# A nanobody against a HesB/IscA family protein

The target is a HesB/IscA family protein from the Rhizobium/Agrobacterium group.

Target sequence: MTSILNITAAAAERIRELAVANDGKPLRLSVVKSGCSGNKYDMKFVDQADPADEKVSDNGTDILVDPHSLLMVFGMTIDWKEDRFGRQFTFDNPLEAGRCGCGESFHV

Starting nanobody, numbered sequentially: QVQLQESGGGLVQAGGSLRLSCAASGGTLSKYLMAWFRQAPGKAREFAAGISRSGSSTDYEDSVKGRFTISRDNAKNTMYLQMNSLKPEDTAVYYCAADRSILNVIPDSEGDIDYWGKGTQVTVSS

Structure prediction before any mutation:
């Protein structure tokens, strides 16, 4: 089956590192409404998988995706970037039309 | 799972100050993005202030900007809200809130929050 979204090797490695620190709990991706009148990504380790969640596998790691968010993240790539100012996950989403001035939310 | 307990609430005259504290047990606060939410009588619980895991970034609801200061002391496993120039409209139950997201985005929505404190009453009299 074609993957809903992509996870780079760097992001997958980072997710596996974080999973060890979080007792092997599953990582869940969702898109939530932002106070900037848009959407923002959320990723958190959850105590147990919801049977309704979609499982995405790439580069040796699995994540869960909130089914209500699937259409908003289809075709997205999750990457991990490191520079001298920080280390962070990035989201390259072909459906984004723009981000708000704060940089924390997006619209489609 | 972390458990959150607020303290420092009470009755204060308009123009006065209070400092709220949120202590954590059963977990380490440095893992969480943190926020204060408040619920005025008859209203929904709303974001007031938020802070990143390290304390380097903060955000505030517009009506409290310049009057409230959120801070955290990760070594003491505690978060604070310094409230100055208090107004009667600040009267609310104030809740300590924790978000376990691995992203670095301040939790400004109720849906972002994984753990809630029990709340502490702040009453500002005229």
């Amino acid at each position: 089956m074609t993957s809903i979204l992509n996870i780079t090797a760097a992001a997958a490695e980072r997710i596996r590192e974080l999973a060890v620190a979080n007792d092997g709990k599953p990582l869940r991706l969702s898109v939530v409404k932002s106070g900037c009148s848009g959407n923002k990504y959320d990723m958190k380790f959850v105590d147990q998988a919801d049977p309704a969640d979609e499982k995405v596998s790439d580069n040796g790691t699995d994540i869960l995706v909130d089914p209500h968010s699937l259409l908003m993240v289809f075709g997205m790539t999750i990457d991990w970037k490191e520079d001298r100012f920080g280390r962070q996950f990035t989201f390259d989403n072909p459906l984004e039309a723009g981000r708000c001035g704060c940089g924390e939310s997006f619209h489609v | 799972q972390v458990q959150l307990q607020e303290s420092g609430g009470g009755l204060v005259q308009a123009g006065g100050s209070l400092r709220l504290s949120c202590a954590a047990s059963g977990g380490t606060l440095s893992k969480y993005l943190m926020a204060w939410f408040r619920q005025a009588p008859g209203k929904a619980r709303e974001f007031a202030a938020g802070i990143s895991r390290s304390g380097s970034s903060t955000d505030y609801e517009d009506s409290v900007k310049g009057r409230f200061t959120i801070s955290r002391d990760n070594a003491k496993n505690t978060m604070y809200l310094q409230m100055n120039s208090l107004k009667p409209e600040d009267t609310a139950v104030y809740y300590c809130a924790a978000d376990r997201s691995i992203l670095n985005v301040i939790p400004d929505s109720e849906g972002d929050i994984d753990y809630w404190g029990k709340g502490t009453q702040v009453t500002v009299s005229s």

All structures and binding effects described here are computed predictions, and none has been measured.

## The CDR3 loop beside target Lys40 and Asp42

Pro107Tyr replaces a proline in the binder's CDR3 loop that only grazes target Lys40. The variant ranks worse than the starting design and cannot be placed reliably on the target. Proline restricts the backbone, so its value may lie in shaping the loop.

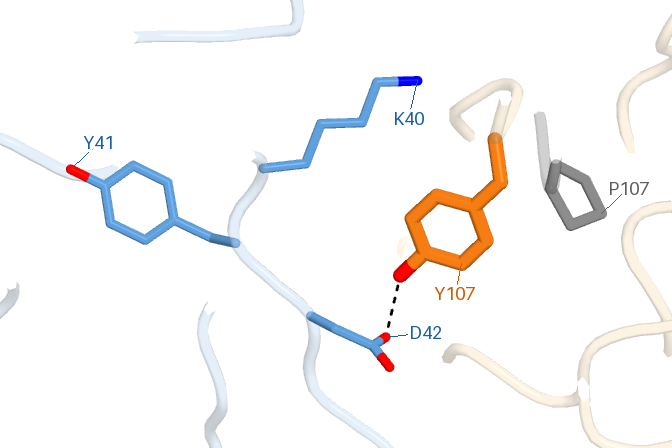
Pro107Tyr near target Lys40, Tyr41 and Asp42, with the old side chain gray, the new one orange and target residues blue. Here and below, any dashes link polar atoms that lie close in one sampled model; the text follows the consensus of the predictions, so the two can differ.

Ser101Glu alters a serine that hydrogen-bonds to target Asp42 and the Met43 backbone and rests against Lys44. The result is a predicted loss, with an uncertain binding mode. Glutamate probably fits poorly here, being longer and bringing negative charge toward Asp42.

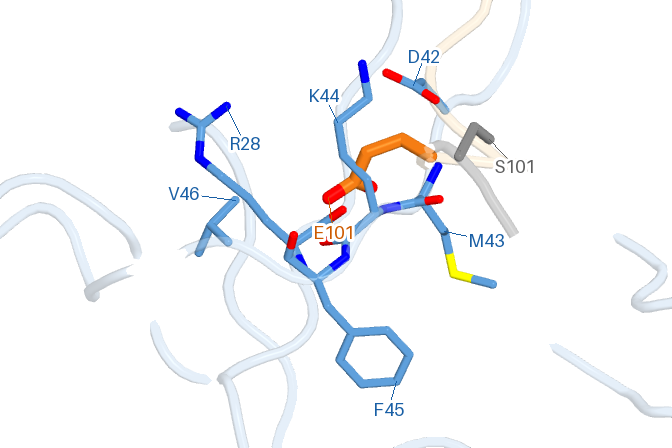
Ser101Glu laid onto the earlier design's pose, with target Asp42, Met43 and Lys44 among the residues drawn.

Ile106Met changes a residue whose backbone hydrogen-bonds to target Lys40. The ranking is essentially unchanged, and the starting design remains the current lead. Met106 only brushes Lys40, suggesting that this position can accept a flexible substitute.

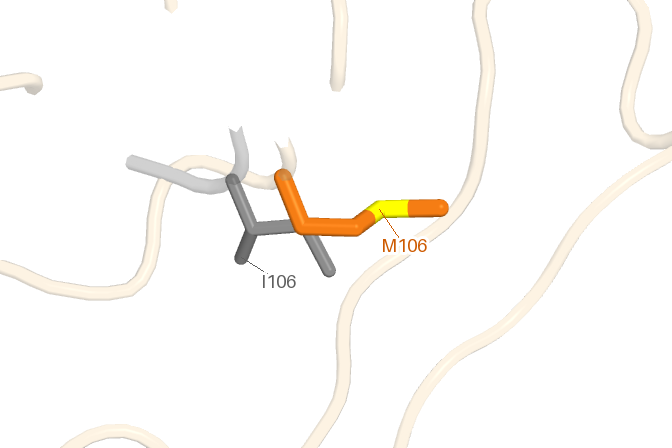
Ile106Met, with no target residue close enough to be drawn.

Asp112Glu lengthens an acidic side chain that forms a salt bridge with target Lys40 but lies near the like charge of Asp42; its backbone hydrogen-bonds to Lys44. The modelled interface improves greatly, and this variant becomes the current lead. Glu112 keeps both bonds, adds packing against Val32 and no longer sits close to Asp42. The extra methylene probably lets the carboxylate pair with lysine at less cost in repulsion.

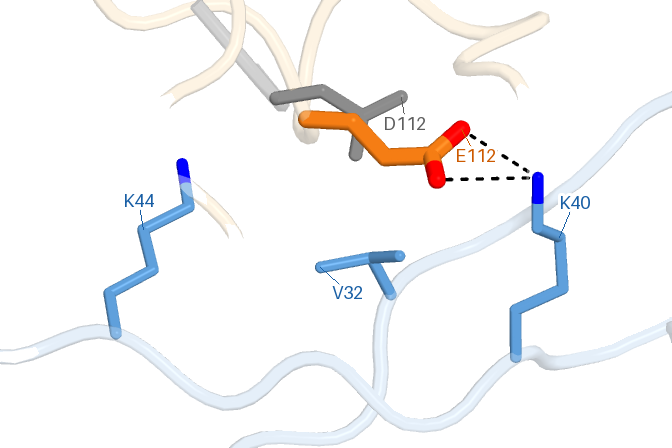
Asp112Glu with target Val32, Lys40 and Lys44.

## The hydrophobic patch around target Met43

Ile102Phe + Leu103Tyr puts aromatic rings at neighboring binder positions. Ile102 lies against target Leu27, Met43 and Phe45 and shares a backbone hydrogen bond with Met43, while Leu103 touches Tyr41, Asp42, Met43, Phe89 and Phe91. The variant ranks far worse, and no dependable pose emerges. The rings may overfill a patch suited to aliphatic side chains, though their separate effects are unknown.

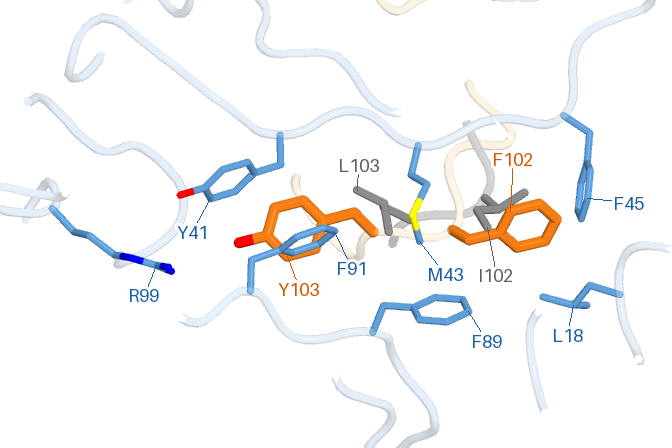
Ile102Phe + Leu103Tyr with target residues including Tyr41, Met43, Phe45, Phe89 and Phe91.

Ile102Ala + Asp108Tyr trims the same isoleucine and replaces an aspartate that pairs with target Lys40. A large predicted loss follows, leaving the binder's placement in doubt. Alanine would cover less hydrophobic surface and tyrosine cannot form the salt bridge, so either could be responsible.

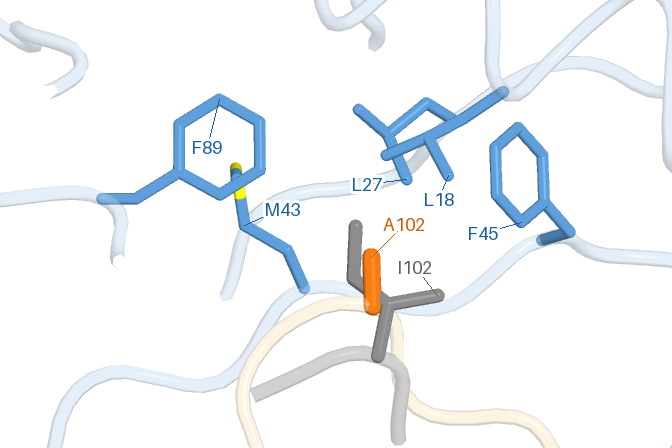
Ile102Ala with target Leu18, Leu27, Met43, Phe45 and Phe89.

## The loop facing target Val32, Lys33 and Ser34

Ile106Leu + Gly111Ile changes the residue whose backbone bonds to target Lys40 and a glycine in faint contact with Val32. The modelled interface deteriorates sharply, with no trustworthy arrangement of the complex. Altered branching might disturb the loop, but the contacts cannot show which mutation matters.

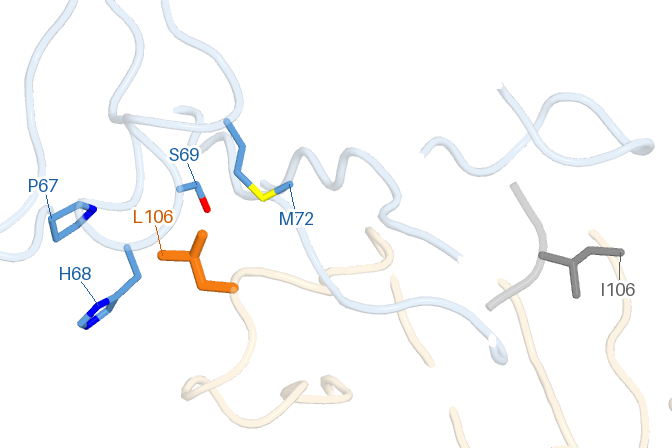
Ile106Leu laid onto the earlier design's pose, with target Pro67, His68, Ser69 and Met72.

Ser109Gly removes a serine that hydrogen-bonds to the backbone of target Lys33. It ranks about level with the current lead and is not carried forward. Gly109 merely skims Lys33 and Ser34, so that hydrogen bond appears to contribute little.

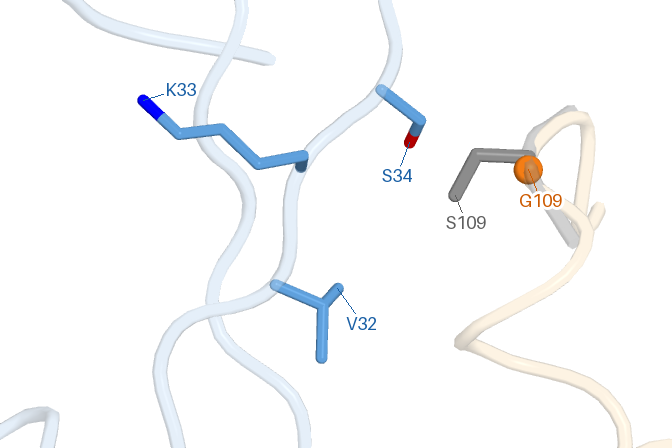
Ser109Gly beside target Val32, Lys33 and Ser34.

## The flanks at target Lys44 and Glu104

Asp114Glu extends an aspartate that lies against target Lys44 and forms a salt bridge with it. This variant ranks worse. Glu114 makes no lasting target contact, binder Arg100 loses its packing on Lys44, and binder Glu112 comes close to target Asp42. The charge is conserved, so the site seems to depend on aspartate's shorter reach.

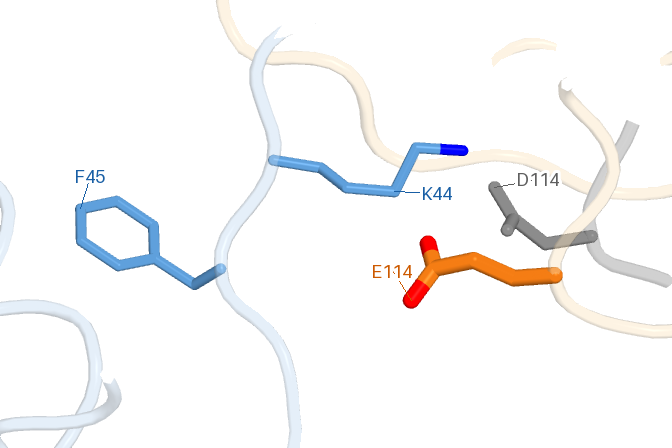
Asp114Glu near target Lys44 and Phe45.

Ile106Trp places a large ring at the position whose backbone bonds to target Lys40. The predicted loss is large. Trp106 hardly touches Lys40, binder Val105 loses its packing on Lys40 and Glu104, and binder Arg100 loses its packing on Lys44. Like charges also approach: binder Arg100 nears target Lys25, and binder Glu112 nears target Asp42. The rigid bulk probably displaces the loop in a way that flexible methionine does not.

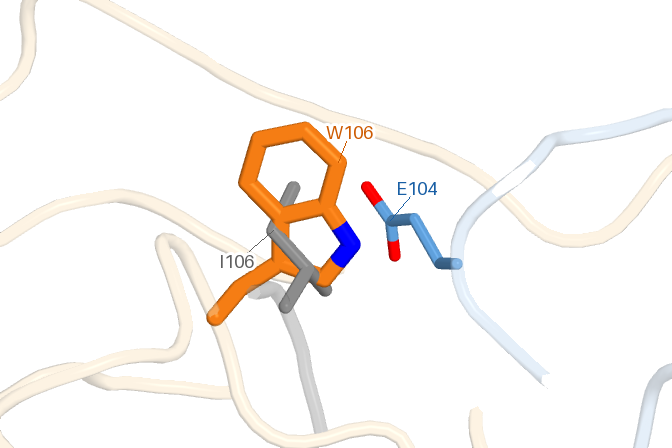
Ile106Trp near target Glu104.

Asp114Trp exchanges the aspartate paired with target Lys44 for an uncharged aromatic residue. It ranks far below the current lead, and its pose is unreliable. Together with the glutamate result, this suggests that the position needs both negative charge and a short side chain.

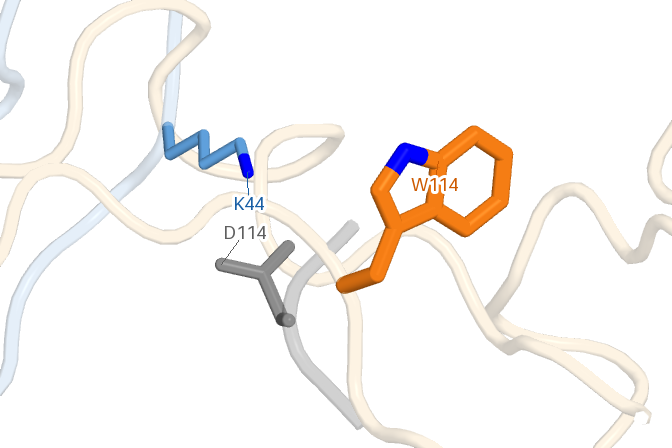
Asp114Trp laid onto the earlier design's pose, beside target Lys44.

## The acidic and basic surface around target Asp42

Asp99Asn + Val105Leu neutralizes an aspartate that bridges to target Lys44 while lying near Asp42, and enlarges a valine that rests on Lys40 and Glu104. The modelled interface deteriorates. Asn99 only lightly touches Asp42 and Lys44, while Leu105 keeps valine's partners. The lost salt bridge or the added bulk could contribute, but neither is isolated.

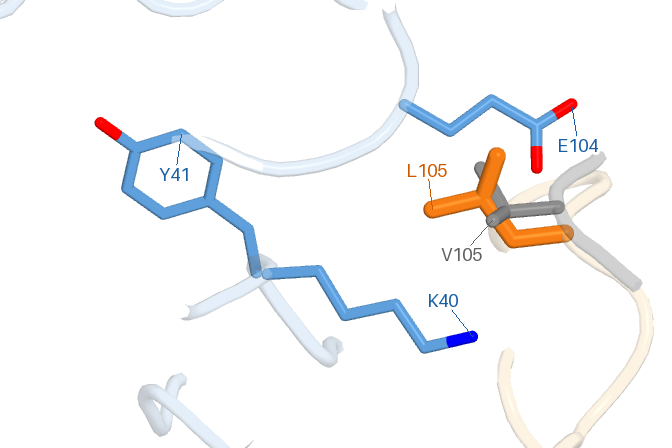
Val105Leu with target Lys40, Tyr41 and Glu104.

Asp99Ser alone puts a small, neutral residue in place of that aspartate between target Asp42 and Lys44. It brings a predicted gain and joins Asp112Glu in the current lead. Ser99 has only marginal contact with Lys44, and binder Val105 no longer packs against Lys40. Relief from repulsion by Asp42 probably outweighs the lost salt bridge, especially as binder Asp114 also pairs with Lys44. Asparagine removed the charge too, so that variant's loss may reflect its larger size or the accompanying Val105Leu.

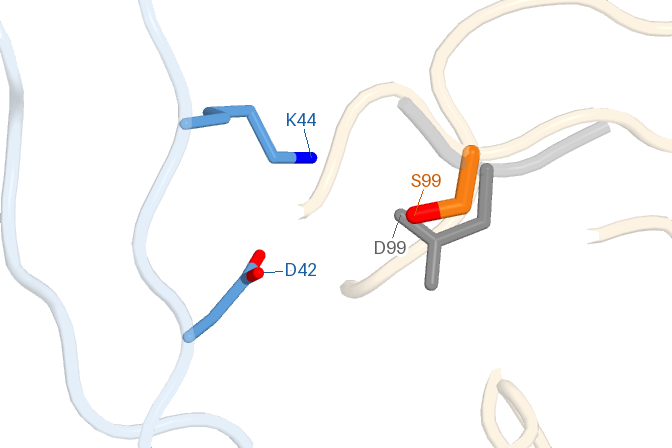
Asp99Ser with target Asp42 and Lys44.

Ile106Thr + Glu112Asp changes the isoleucine whose backbone bonds to target Lys40, and shortens the glutamate that contacts Val32, bridges to Lys40 and bonds through its backbone to Lys44. The variant ranks much worse, with no well-defined binding mode. This fits the earlier preference for glutamate at 112, although threonine may add a penalty of its own.

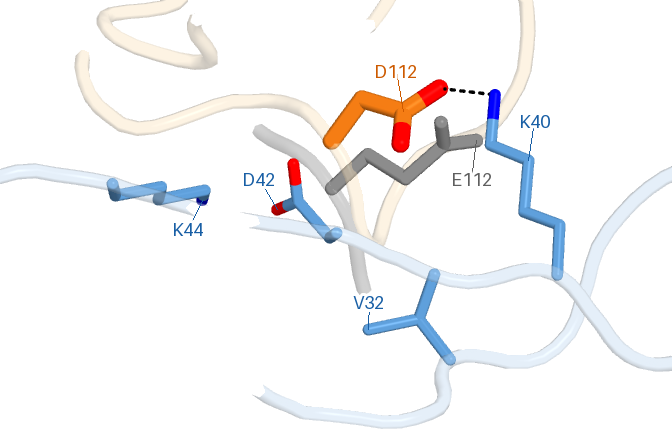
Glu112Asp with target Val32, Lys40, Asp42 and Lys44.

## The rim at target Asp47 and Lys33

Arg100Tyr + Asp108Glu alters an arginine that pairs with target Asp47 and hydrogen-bonds to the Phe45 backbone, along with the aspartate paired with Lys40. The outcome is a large predicted loss. Tyr100 keeps the bond to Phe45 and rests on Lys44, but the Asp47 salt bridge disappears, and Glu108 scarcely reaches Lys40. Losing both ion pairs is a plausible cause, though their shares cannot be separated.

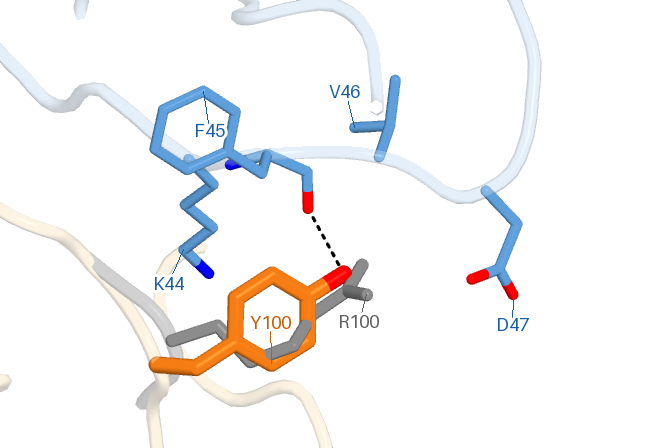
Arg100Tyr with target Lys44, Phe45, Val46 and Asp47.

Val105Gly + Gly111Glu removes a side chain resting on target Glu104 and adds one where glycine only grazes Val32 and Asp42. The variant ranks better and becomes the current lead. Gly105 retains little contact with Glu104, whereas Glu111 lies against Val32 and Lys33 and hydrogen-bonds to the Lys33 backbone. These contacts may explain the gain, but freedom at position 105 could also help the loop settle.

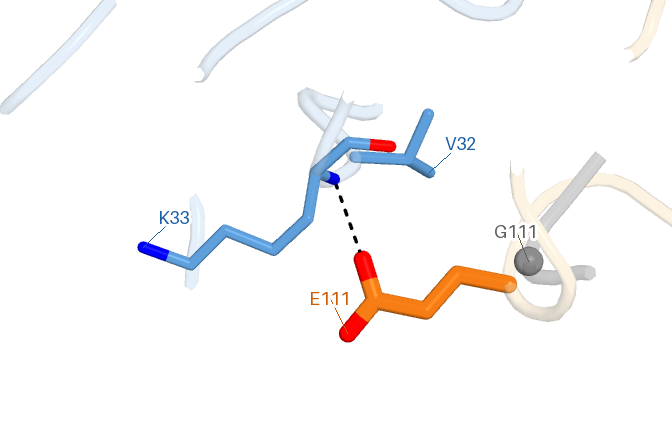
Gly111Glu with target Val32 and Lys33.

## What the predictions favor

The best design overall carries Asp99Ser + Val105Gly + Gly111Glu + Asp112Glu. It ranks far better than the start, and its interface is modelled with confidence.

Final nanobody: QVQLQESGGGLVQAGGSLRLSCAASGGTLSKYLMAWFRQAPGKAREFAAGISRSGSSTDYEDSVKGRFTISRDNAKNTMYLQMNSLKPEDTAVYYCAASRSILNGIPDSEEEIDYWGKGTQVTVSS

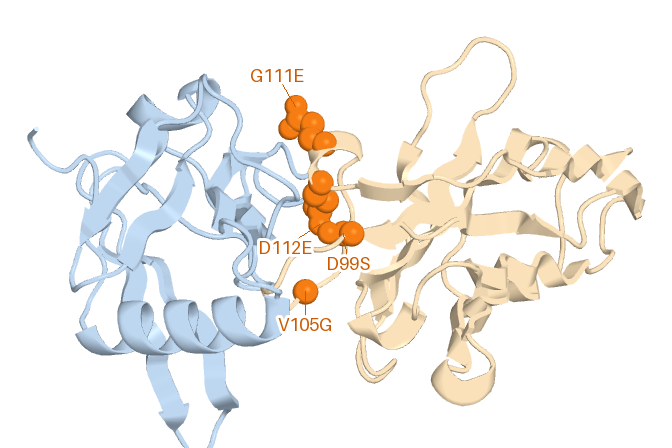
The whole final complex, with the target pale blue, the binder pale orange and side chains that differ from the start as orange spheres.

CDR3 carries the modelled interface. At its center, the predictions favor aliphatic Ile102 and Leu103 on the target's Met43, Phe45, Phe89 and Phe91 patch, with small, polar Ser101 bonding to the Met43 backbone. Around this core, binder Arg100 pairs with target Asp47, Asp108 and Glu112 with target Lys40, and Asp114 with target Lys44. Length matters as well as charge: glutamate is preferred at 112 and aspartate at 114. The evidence for 100, 102, 103 and 108 is less direct, since they changed only in double mutants.

The predictions also favor neutral serine at 99, proline at 107, isoleucine or methionine at 106, and Gly105 together with Glu111. They argue against aromatic bulk at 106, 107 and 114, against giving up the peripheral salt bridges, and against placing a binder carboxylate close to target Asp42.